# Side-chain swaps in a minibinder against HPr

The target is the phosphocarrier protein HPr from Peptococcaceae.

Target sequence: MEREIIIKNRSGLHARPAAKLVAFAKGFAEKITLSKGEKSAPATSLLAILGLGISQGDKVKVAVEGEEAEQVLDQFAQFAEQLAQEEAR

Starting binder sequence: SEEVRREIREILRELKKFVPDADDDDLYQIFKLIFEDLMEVDDEEEFERLIDKFLKRIFRSLFGFEDYDEDVLEKFVRAFKRSVREAFRR

In silico complex, binder last:
Amino acid sequence: MEREIIIKNRSGLHARPAAKLVAFAKGFAEKITLSKGEKSAPATSLLAILGLGISQGDKVKVAVEGEEAEQVLDQFAQFAEQLAQEEAR
Amino acid sequence: SEEVRREIREILRELKKFVPDADDDDLYQIFKLIFEDLMEVDDEEEFERLIDKFLKRIFRSLFGFEDYDEDVLEKFVRAFKRSVREAFRR
């Protein structure tokens, strides 16, 4: 199950929002993978996610494997949006 | 582990000497996740490369360091490496 999301954080997916996203992803049994271009990273590794170099406005592919993949993808995408909104305030 | 937790707290204490307005909760989570990633790295050269490559970038992002605050970054990176190596000793 795959979906493309846009990272809206002003400074991209930098250490603070990335860490929150990683911690959120660790709460799921399903495997979550983020991709930008040719690079991909497990959503559970902070260093790997930071290695993707995700900037504001970047399109990031979110892939989820497992029984509840669509529900997990929805929750993950919603959480990522919430992180950007919290930064904007 | 308890030793990792203690090392992270020590790192945060050192960091606050240089960046006193740092937010403890976010930083603890960030360093915990970094430690977890680094504990899975068996290759000493890869370990050093990962720390050198990402720690400076993470700290600049977290603390708004200008590119010219290299002395502070270097001292902190050195302290962080020491703490992680202590956690690897078993």

Every structure and outcome here is a computed prediction, not a laboratory measurement.

## Tyrosine in place of Phe54

Problem: Is predicted binding diminished in the variant with tyrosine at binder position 54?

Solution: No, it is undiminished, but without a gain the starting design remains the incumbent, the best so far. In binder helix 3, Phe54 lies against target Leu47, Leu50 and Gly51. Tyrosine loses the contact with target Leu50 but keeps the others, suggesting that either ring suits this nonpolar patch.

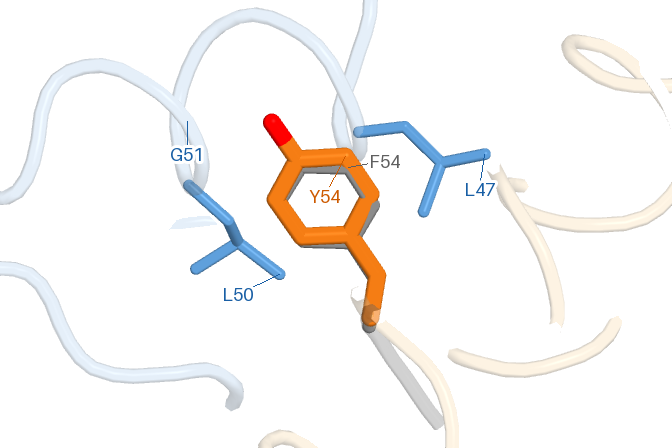
Tyrosine (orange) in place of binder Phe54 (gray), with target Leu47, Leu50 and Gly51 (blue). These views use one predicted model apiece and draw its polar contacts as dashes; the text counts only contacts that most of the models share.

## Serine in place of Gln29, valine in place of Ile30 and Ile58

Problem: Would this variant be expected to bind better or worse than the incumbent?

Solution: Far worse. In binder helix 2, Gln29 only grazes HPr while Ile30 meets target Arg16 and Ala19; in helix 3, Ile58 meets target Leu50. The variant cannot be placed reliably. Shorter side chains may leave gaps, though no swap can be singled out.

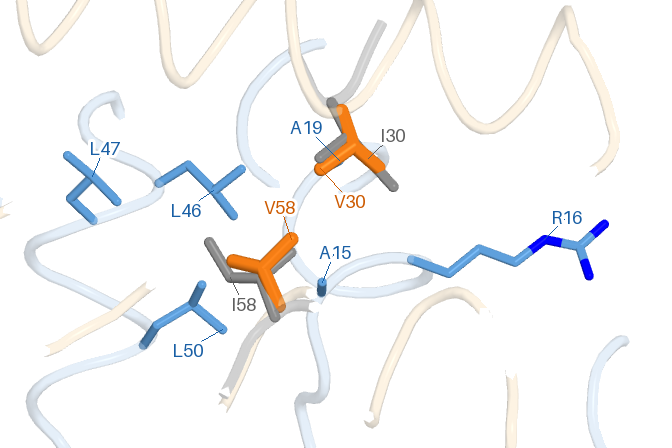
Valine in place of Ile30 and Ile58, with target Arg16, Ala19 and Leu50.

## Tryptophan in place of Ile30 and Phe54

Problem: Comment on whether these swaps favour or disfavour predicted binding.

Solution: They strongly disfavour it. Ile30 rests on target Arg16 and Ala19, and Phe54 on the patch around target Leu47. With two bulky indole rings, no dependable complex emerges, possibly because of crowding.

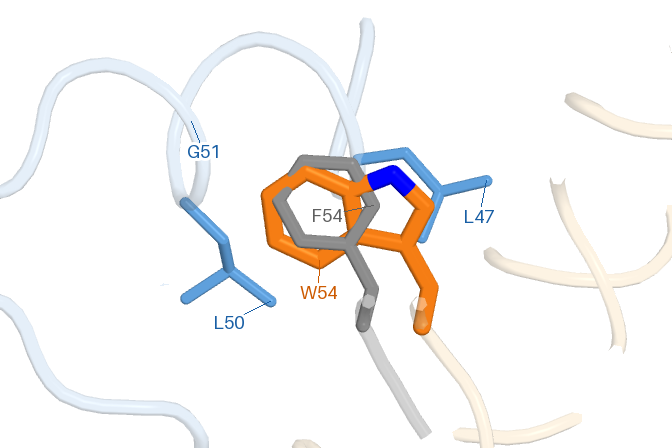
Tryptophan in place of Phe54, with target Leu47, Leu50 and Gly51.

## Leucine in place of Ile30, glutamate in place of Asp37

Problem: After these swaps, does modelled binding go down?

Solution: Yes, sharply. Asp37, in binder helix 2, hydrogen-bonds to target Ser45 and the backbone of target Leu46 and Leu47. The variant's placement is uncertain. Glutamate may overreach those partners, or leucine's different branching may spoil the fit against target Arg16 and Ala19.

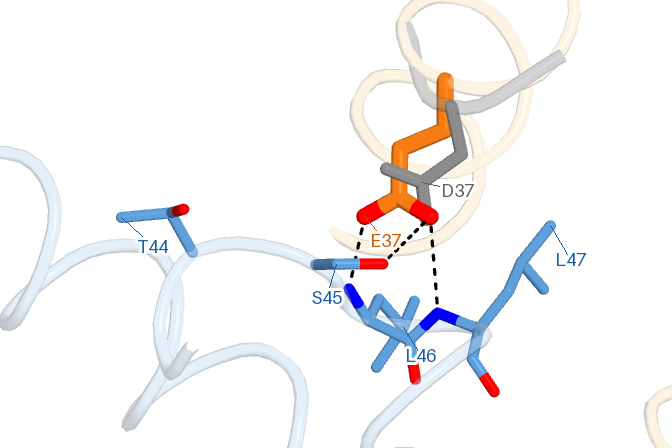
Glutamate in place of Asp37, with target Ser45, Leu46 and Leu47.

## Asparagine in place of Asp26, aspartate in place of Leu33, lysine in place of Leu38

Problem: Is computed binding diminished in this variant?

Solution: Yes, greatly. Along binder helix 2, Asp26 forms a salt bridge with target Arg16, Leu33 nestles among target Ala19, Val22, Lys26 and Leu46, and Leu38 touches target Leu47. No trustworthy arrangement survives, plausibly because burying charges where the leucines sit is costly.

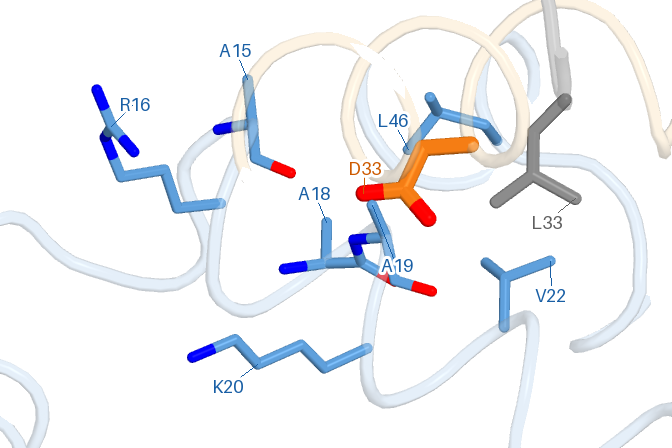
Aspartate in place of Leu33, overlaid on the incumbent's pose, with target Ala19, Val22 and Leu46.

## Aspartate in place of Leu62

Problem: Would the variant with aspartate here bind better or worse than the incumbent?

Solution: It is predicted to bind better, and becomes the incumbent. Leu62, in binder helix 3, simply leans on target Ala15 and Arg16. Aspartate hydrogen-bonds to target His14 and the backbone of target Ala15 and Arg16, while its own backbone bonds to that arginine. Binder Gln29 also settles against target Ala19. A target helix begins here, so its exposed backbone NH groups probably welcome a carboxylate.

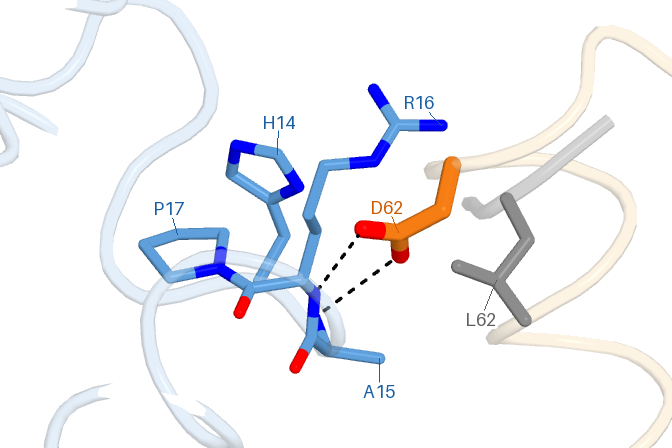
Aspartate in place of Leu62, with target His14, Ala15 and Arg16.

## Leucine in place of Ile34

Problem: Comment on whether this swap favours or disfavours modelled binding.

Solution: It does neither, and the incumbent stays. Ile34, in binder helix 2, touches target Leu47. Leucine also reaches target Leu46, but the extra contact brings no evident benefit.

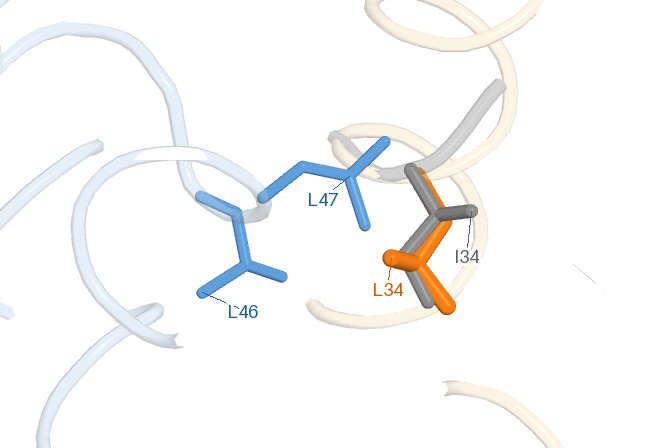
Leucine in place of Ile34, with target Leu46 and Leu47.

## Valine in place of Ile30, isoleucine in place of Leu33, histidine in place of Phe63

Problem: Does predicted binding fall after these swaps?

Solution: Yes, steeply. In the incumbent, Ile30 meets target Ala15 and Arg16, Leu33 fills the patch around target Val22, and Phe63 in helix 3 leans on target Arg16. The variant has no reliable docking. Altered shape or added polarity could disturb the packing.

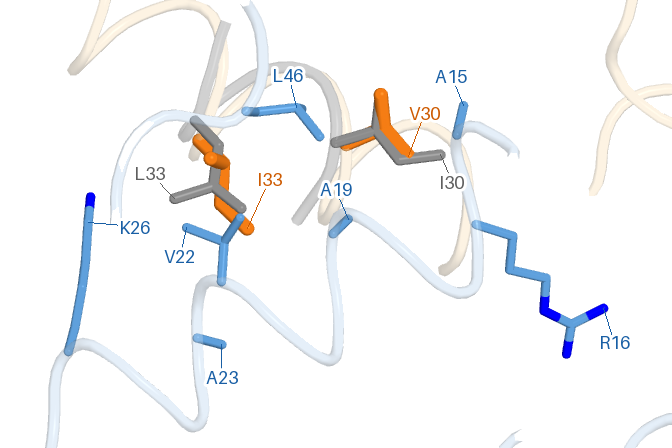
Isoleucine in place of Leu33 and valine in place of Ile30, with target Arg16, Ala19 and Val22.

## Arginine in place of Gln29 and Glu36, glycine in place of Asp37

Problem: Is expected binding diminished in this variant?

Solution: Yes, severely. Gln29 touches target Ala19, Glu36 in helix 2 forms a salt bridge with target Lys26, and Asp37 bonds to target Ser45 and the adjoining backbone. The new contacts cannot be established, but glycine has no carboxylate to offer, and Arg36 may repel the target lysine.

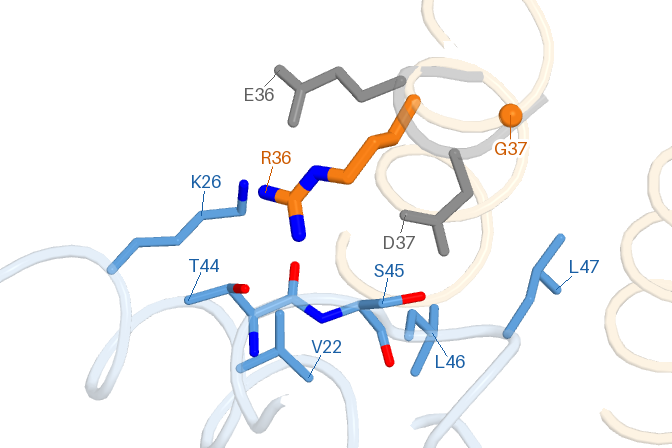
Glycine in place of Asp37 and arginine in place of Glu36, overlaid on the incumbent's pose, with target Lys26, Ser45 and Leu46.

## Phenylalanine in place of Asp26 and Leu33

Problem: Would this variant bind better or worse than the incumbent?

Solution: It is predicted to bind much worse. Asp26 now only brushes target Arg16 and Lys20, whereas Leu33 sits among target Ala19, Val22, Lys26 and Leu46. No convincing complex forms. A ring may be too large at position 33, although either swap could be responsible.

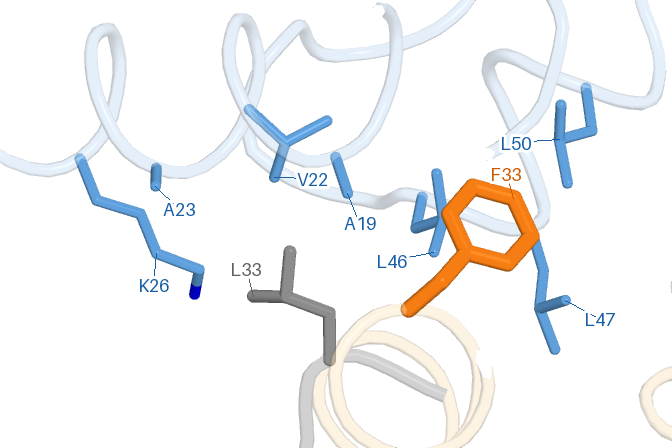
Phenylalanine in place of Leu33, overlaid on the incumbent's pose, with target Ala19, Val22, Lys26 and Leu46.

## Leucine in place of Asp26 and Ile30, valine in place of Ile58

Problem: Comment on whether these swaps favour or disfavour computed binding.

Solution: They heavily disfavour it. Asp26 makes little contact, but both isoleucines touch target Ala15, with Ile30 also reaching target Arg16 and Ile58 target Leu50. The variant's position is unresolved, perhaps because this shared packing is reshaped.

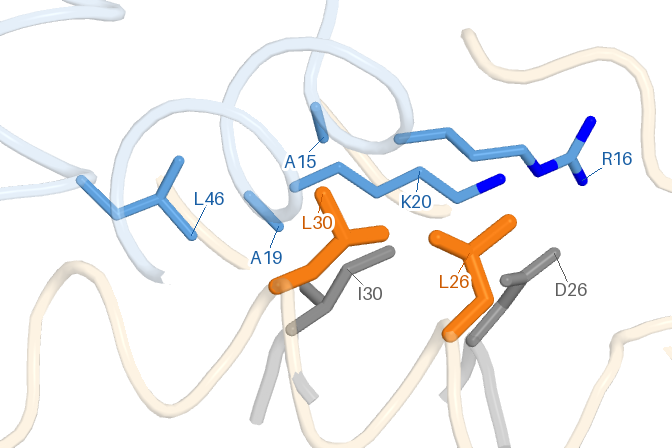
Leucine in place of Ile30 and Asp26, overlaid on the incumbent's pose, with target Ala15, Arg16 and Lys20.

## Glutamine in place of Ser61 and Asp69

Problem: After these swaps, does predicted binding go down?

Solution: No, it goes up, and both are carried forward. Ser61, in binder helix 3, has no lasting contact in the incumbent, while the longer glutamine rests against target His14. Binder loop position 69 makes no consistent contact before or after. The new packing may help, but the swaps are not tested separately.

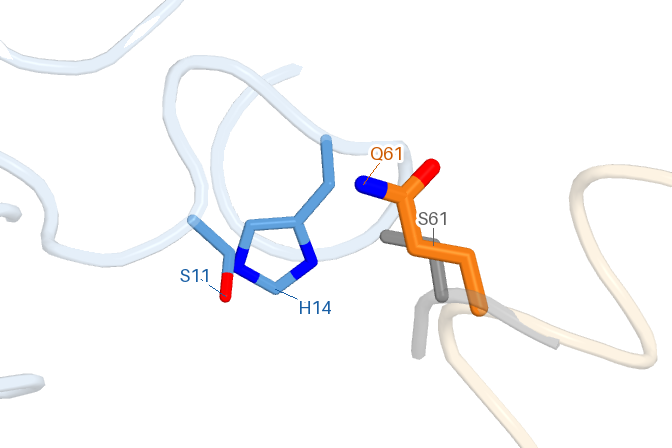
Glutamine in place of Ser61, with target Ser11 and His14.

## Threonine in place of Asp23, asparagine in place of Asp62

Problem: Is modelled binding diminished in this variant?

Solution: Yes, it is diminished. Asn62 hydrogen-bonds to target Arg16 but lacks aspartate's bonds to target His14 and the backbone of target Ala15 and Arg16. Binder Arg57 also loses its bond to the backbone of target Leu50. Neither residue at binder loop position 23 steadily engages HPr, so losing the carboxylate at 62 is the likelier, though unproven, cause.

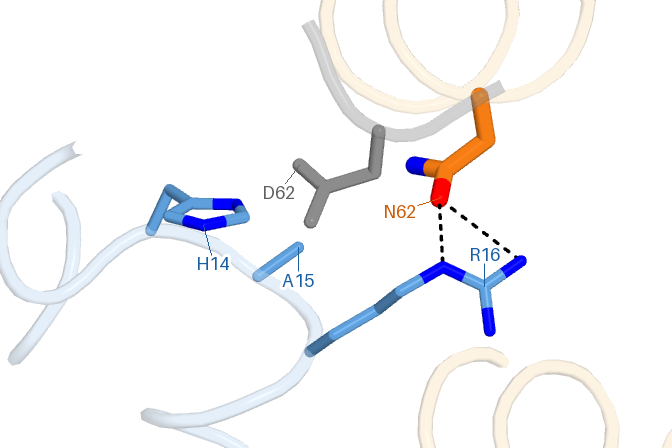
Asparagine in place of Asp62, with target His14, Ala15 and Arg16.

## Asparagine in place of Asp26, leucine in place of Ile34, valine in place of Ala87

Problem: Would this variant be expected to bind better or worse than the incumbent?

Solution: Better, and all three swaps are kept. Where Asp26 only skims target Arg16 and Lys20, asparagine lies against both and hydrogen-bonds to the arginine's backbone. Binder Ile30 gains contact with target Ala19. Position 34 touches target Leu46 and Leu47 either way, and position 87, in helix 4, has no stable contact. The neutral amide may suit close approach to the backbone, but its contribution is not isolated.

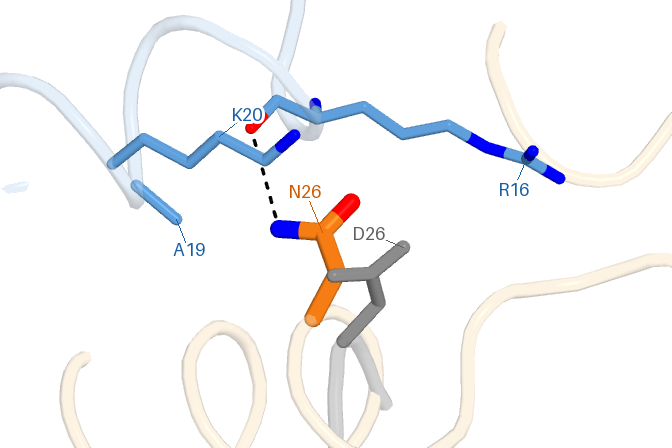
Asparagine in place of Asp26, with target Arg16, Ala19 and Lys20.

## Valine in place of Ile30

Problem: Comment on whether this swap alone favours or disfavours predicted binding.

Solution: It disfavours it. Ile30 spans target Ala15, Arg16 and Ala19. Valine, one carbon smaller, keeps the alanines but loses the arginine, suggesting that isoleucine's reach matters.

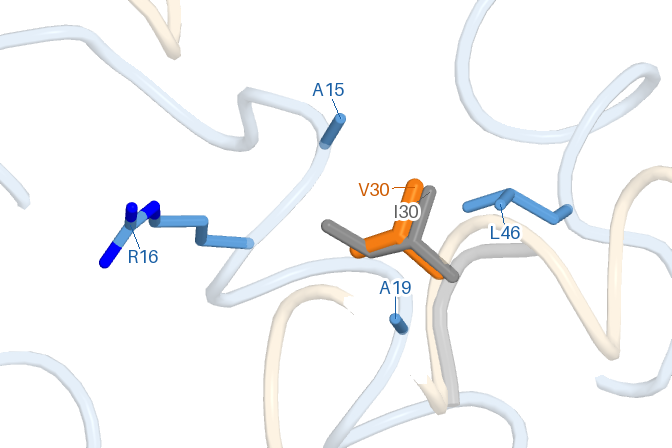
Valine in place of Ile30, with target Ala15, Arg16 and Ala19.

## Phenylalanine in place of Leu38

Problem: Does computed binding drop after this swap?

Solution: Yes, it drops. Both side chains touch target Leu47, and binder Phe63 even gains contact with target Arg16. The contacts do not explain the loss.

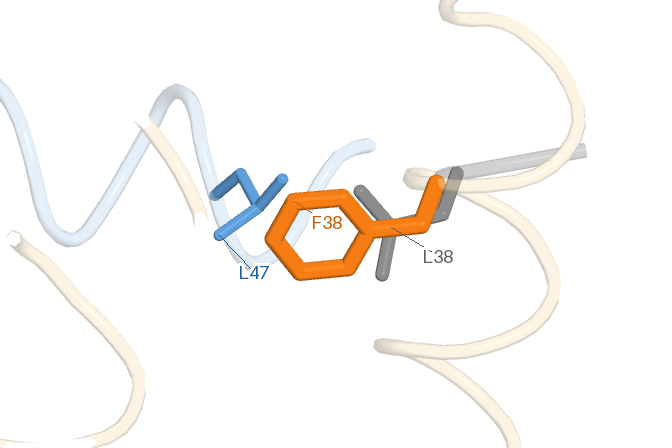
Phenylalanine in place of Leu38, with target Leu47.

## Valine in place of Ile30 and Ile58

Problem: Is predicted binding diminished in this variant?

Solution: Yes, greatly. Position 30 again loses target Arg16, and position 58 keeps target Ala15 but loses target Leu50. Binder Gln29 parts from target Ala23, and Glu36 loses its salt bridge with target Lys26. Since Val30 alone costs less against the same incumbent, shortening Ile58 appears to add to the damage.

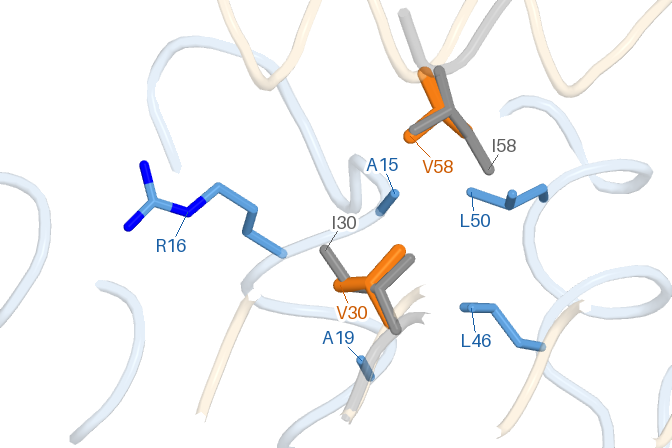
Valine in place of Ile30 and Ile58, with target Ala15, Arg16 and Leu50.

## What HPr wants from a binder

The best design carries Asn26, Leu34, Gln61, Asp62, Gln69 and Val87. It is predicted to bind far better than the start, with a confidently modelled interface.

Final sequence: SEEVRREIREILRELKKFVPDADDDNLYQIFKLLFEDLMEVDDEEEFERLIDKFLKRIFRQDFGFEDYQEDVLEKFVRAFKRSVREVFRR

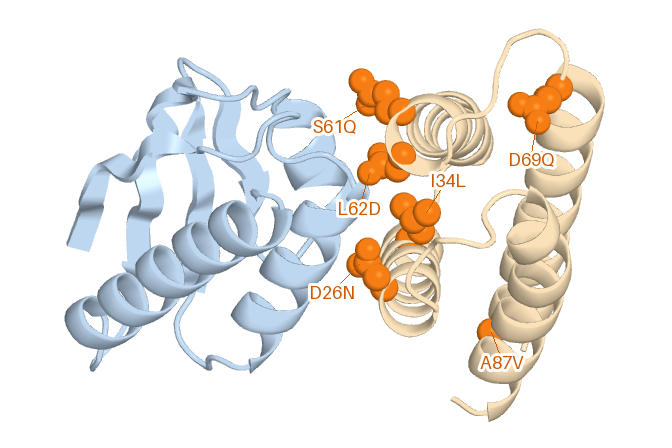
The final complex, with the target pale blue, the binder pale orange and side chains that differ from the start as orange spheres.

The predictions favour two binder aspartates that hydrogen-bond to target backbone. Asp62, beside target His14, Ala15 and Arg16, is supported by a single swap. Asp37, beside target Ser45, Leu46 and Leu47, is supported by its contacts and by combined swaps.

They also favour closely fitted nonpolar side chains: Ile30 and Ile58 around target Ala15, Leu33 against target Val22, and Leu38 against target Leu47. Binder position 34 accepts isoleucine or leucine, and 54 phenylalanine or tyrosine. Around this core, binder Asn26 and Arg57 bond to target backbone, and Glu36 pairs with target Lys26.

In the binder, the predictions argue against valine at 30, especially with valine at 58, and against phenylalanine at 38. With less certainty, because the swaps come in groups, they also discourage replacing either aspartate or putting charges or bulkier rings into the nonpolar core.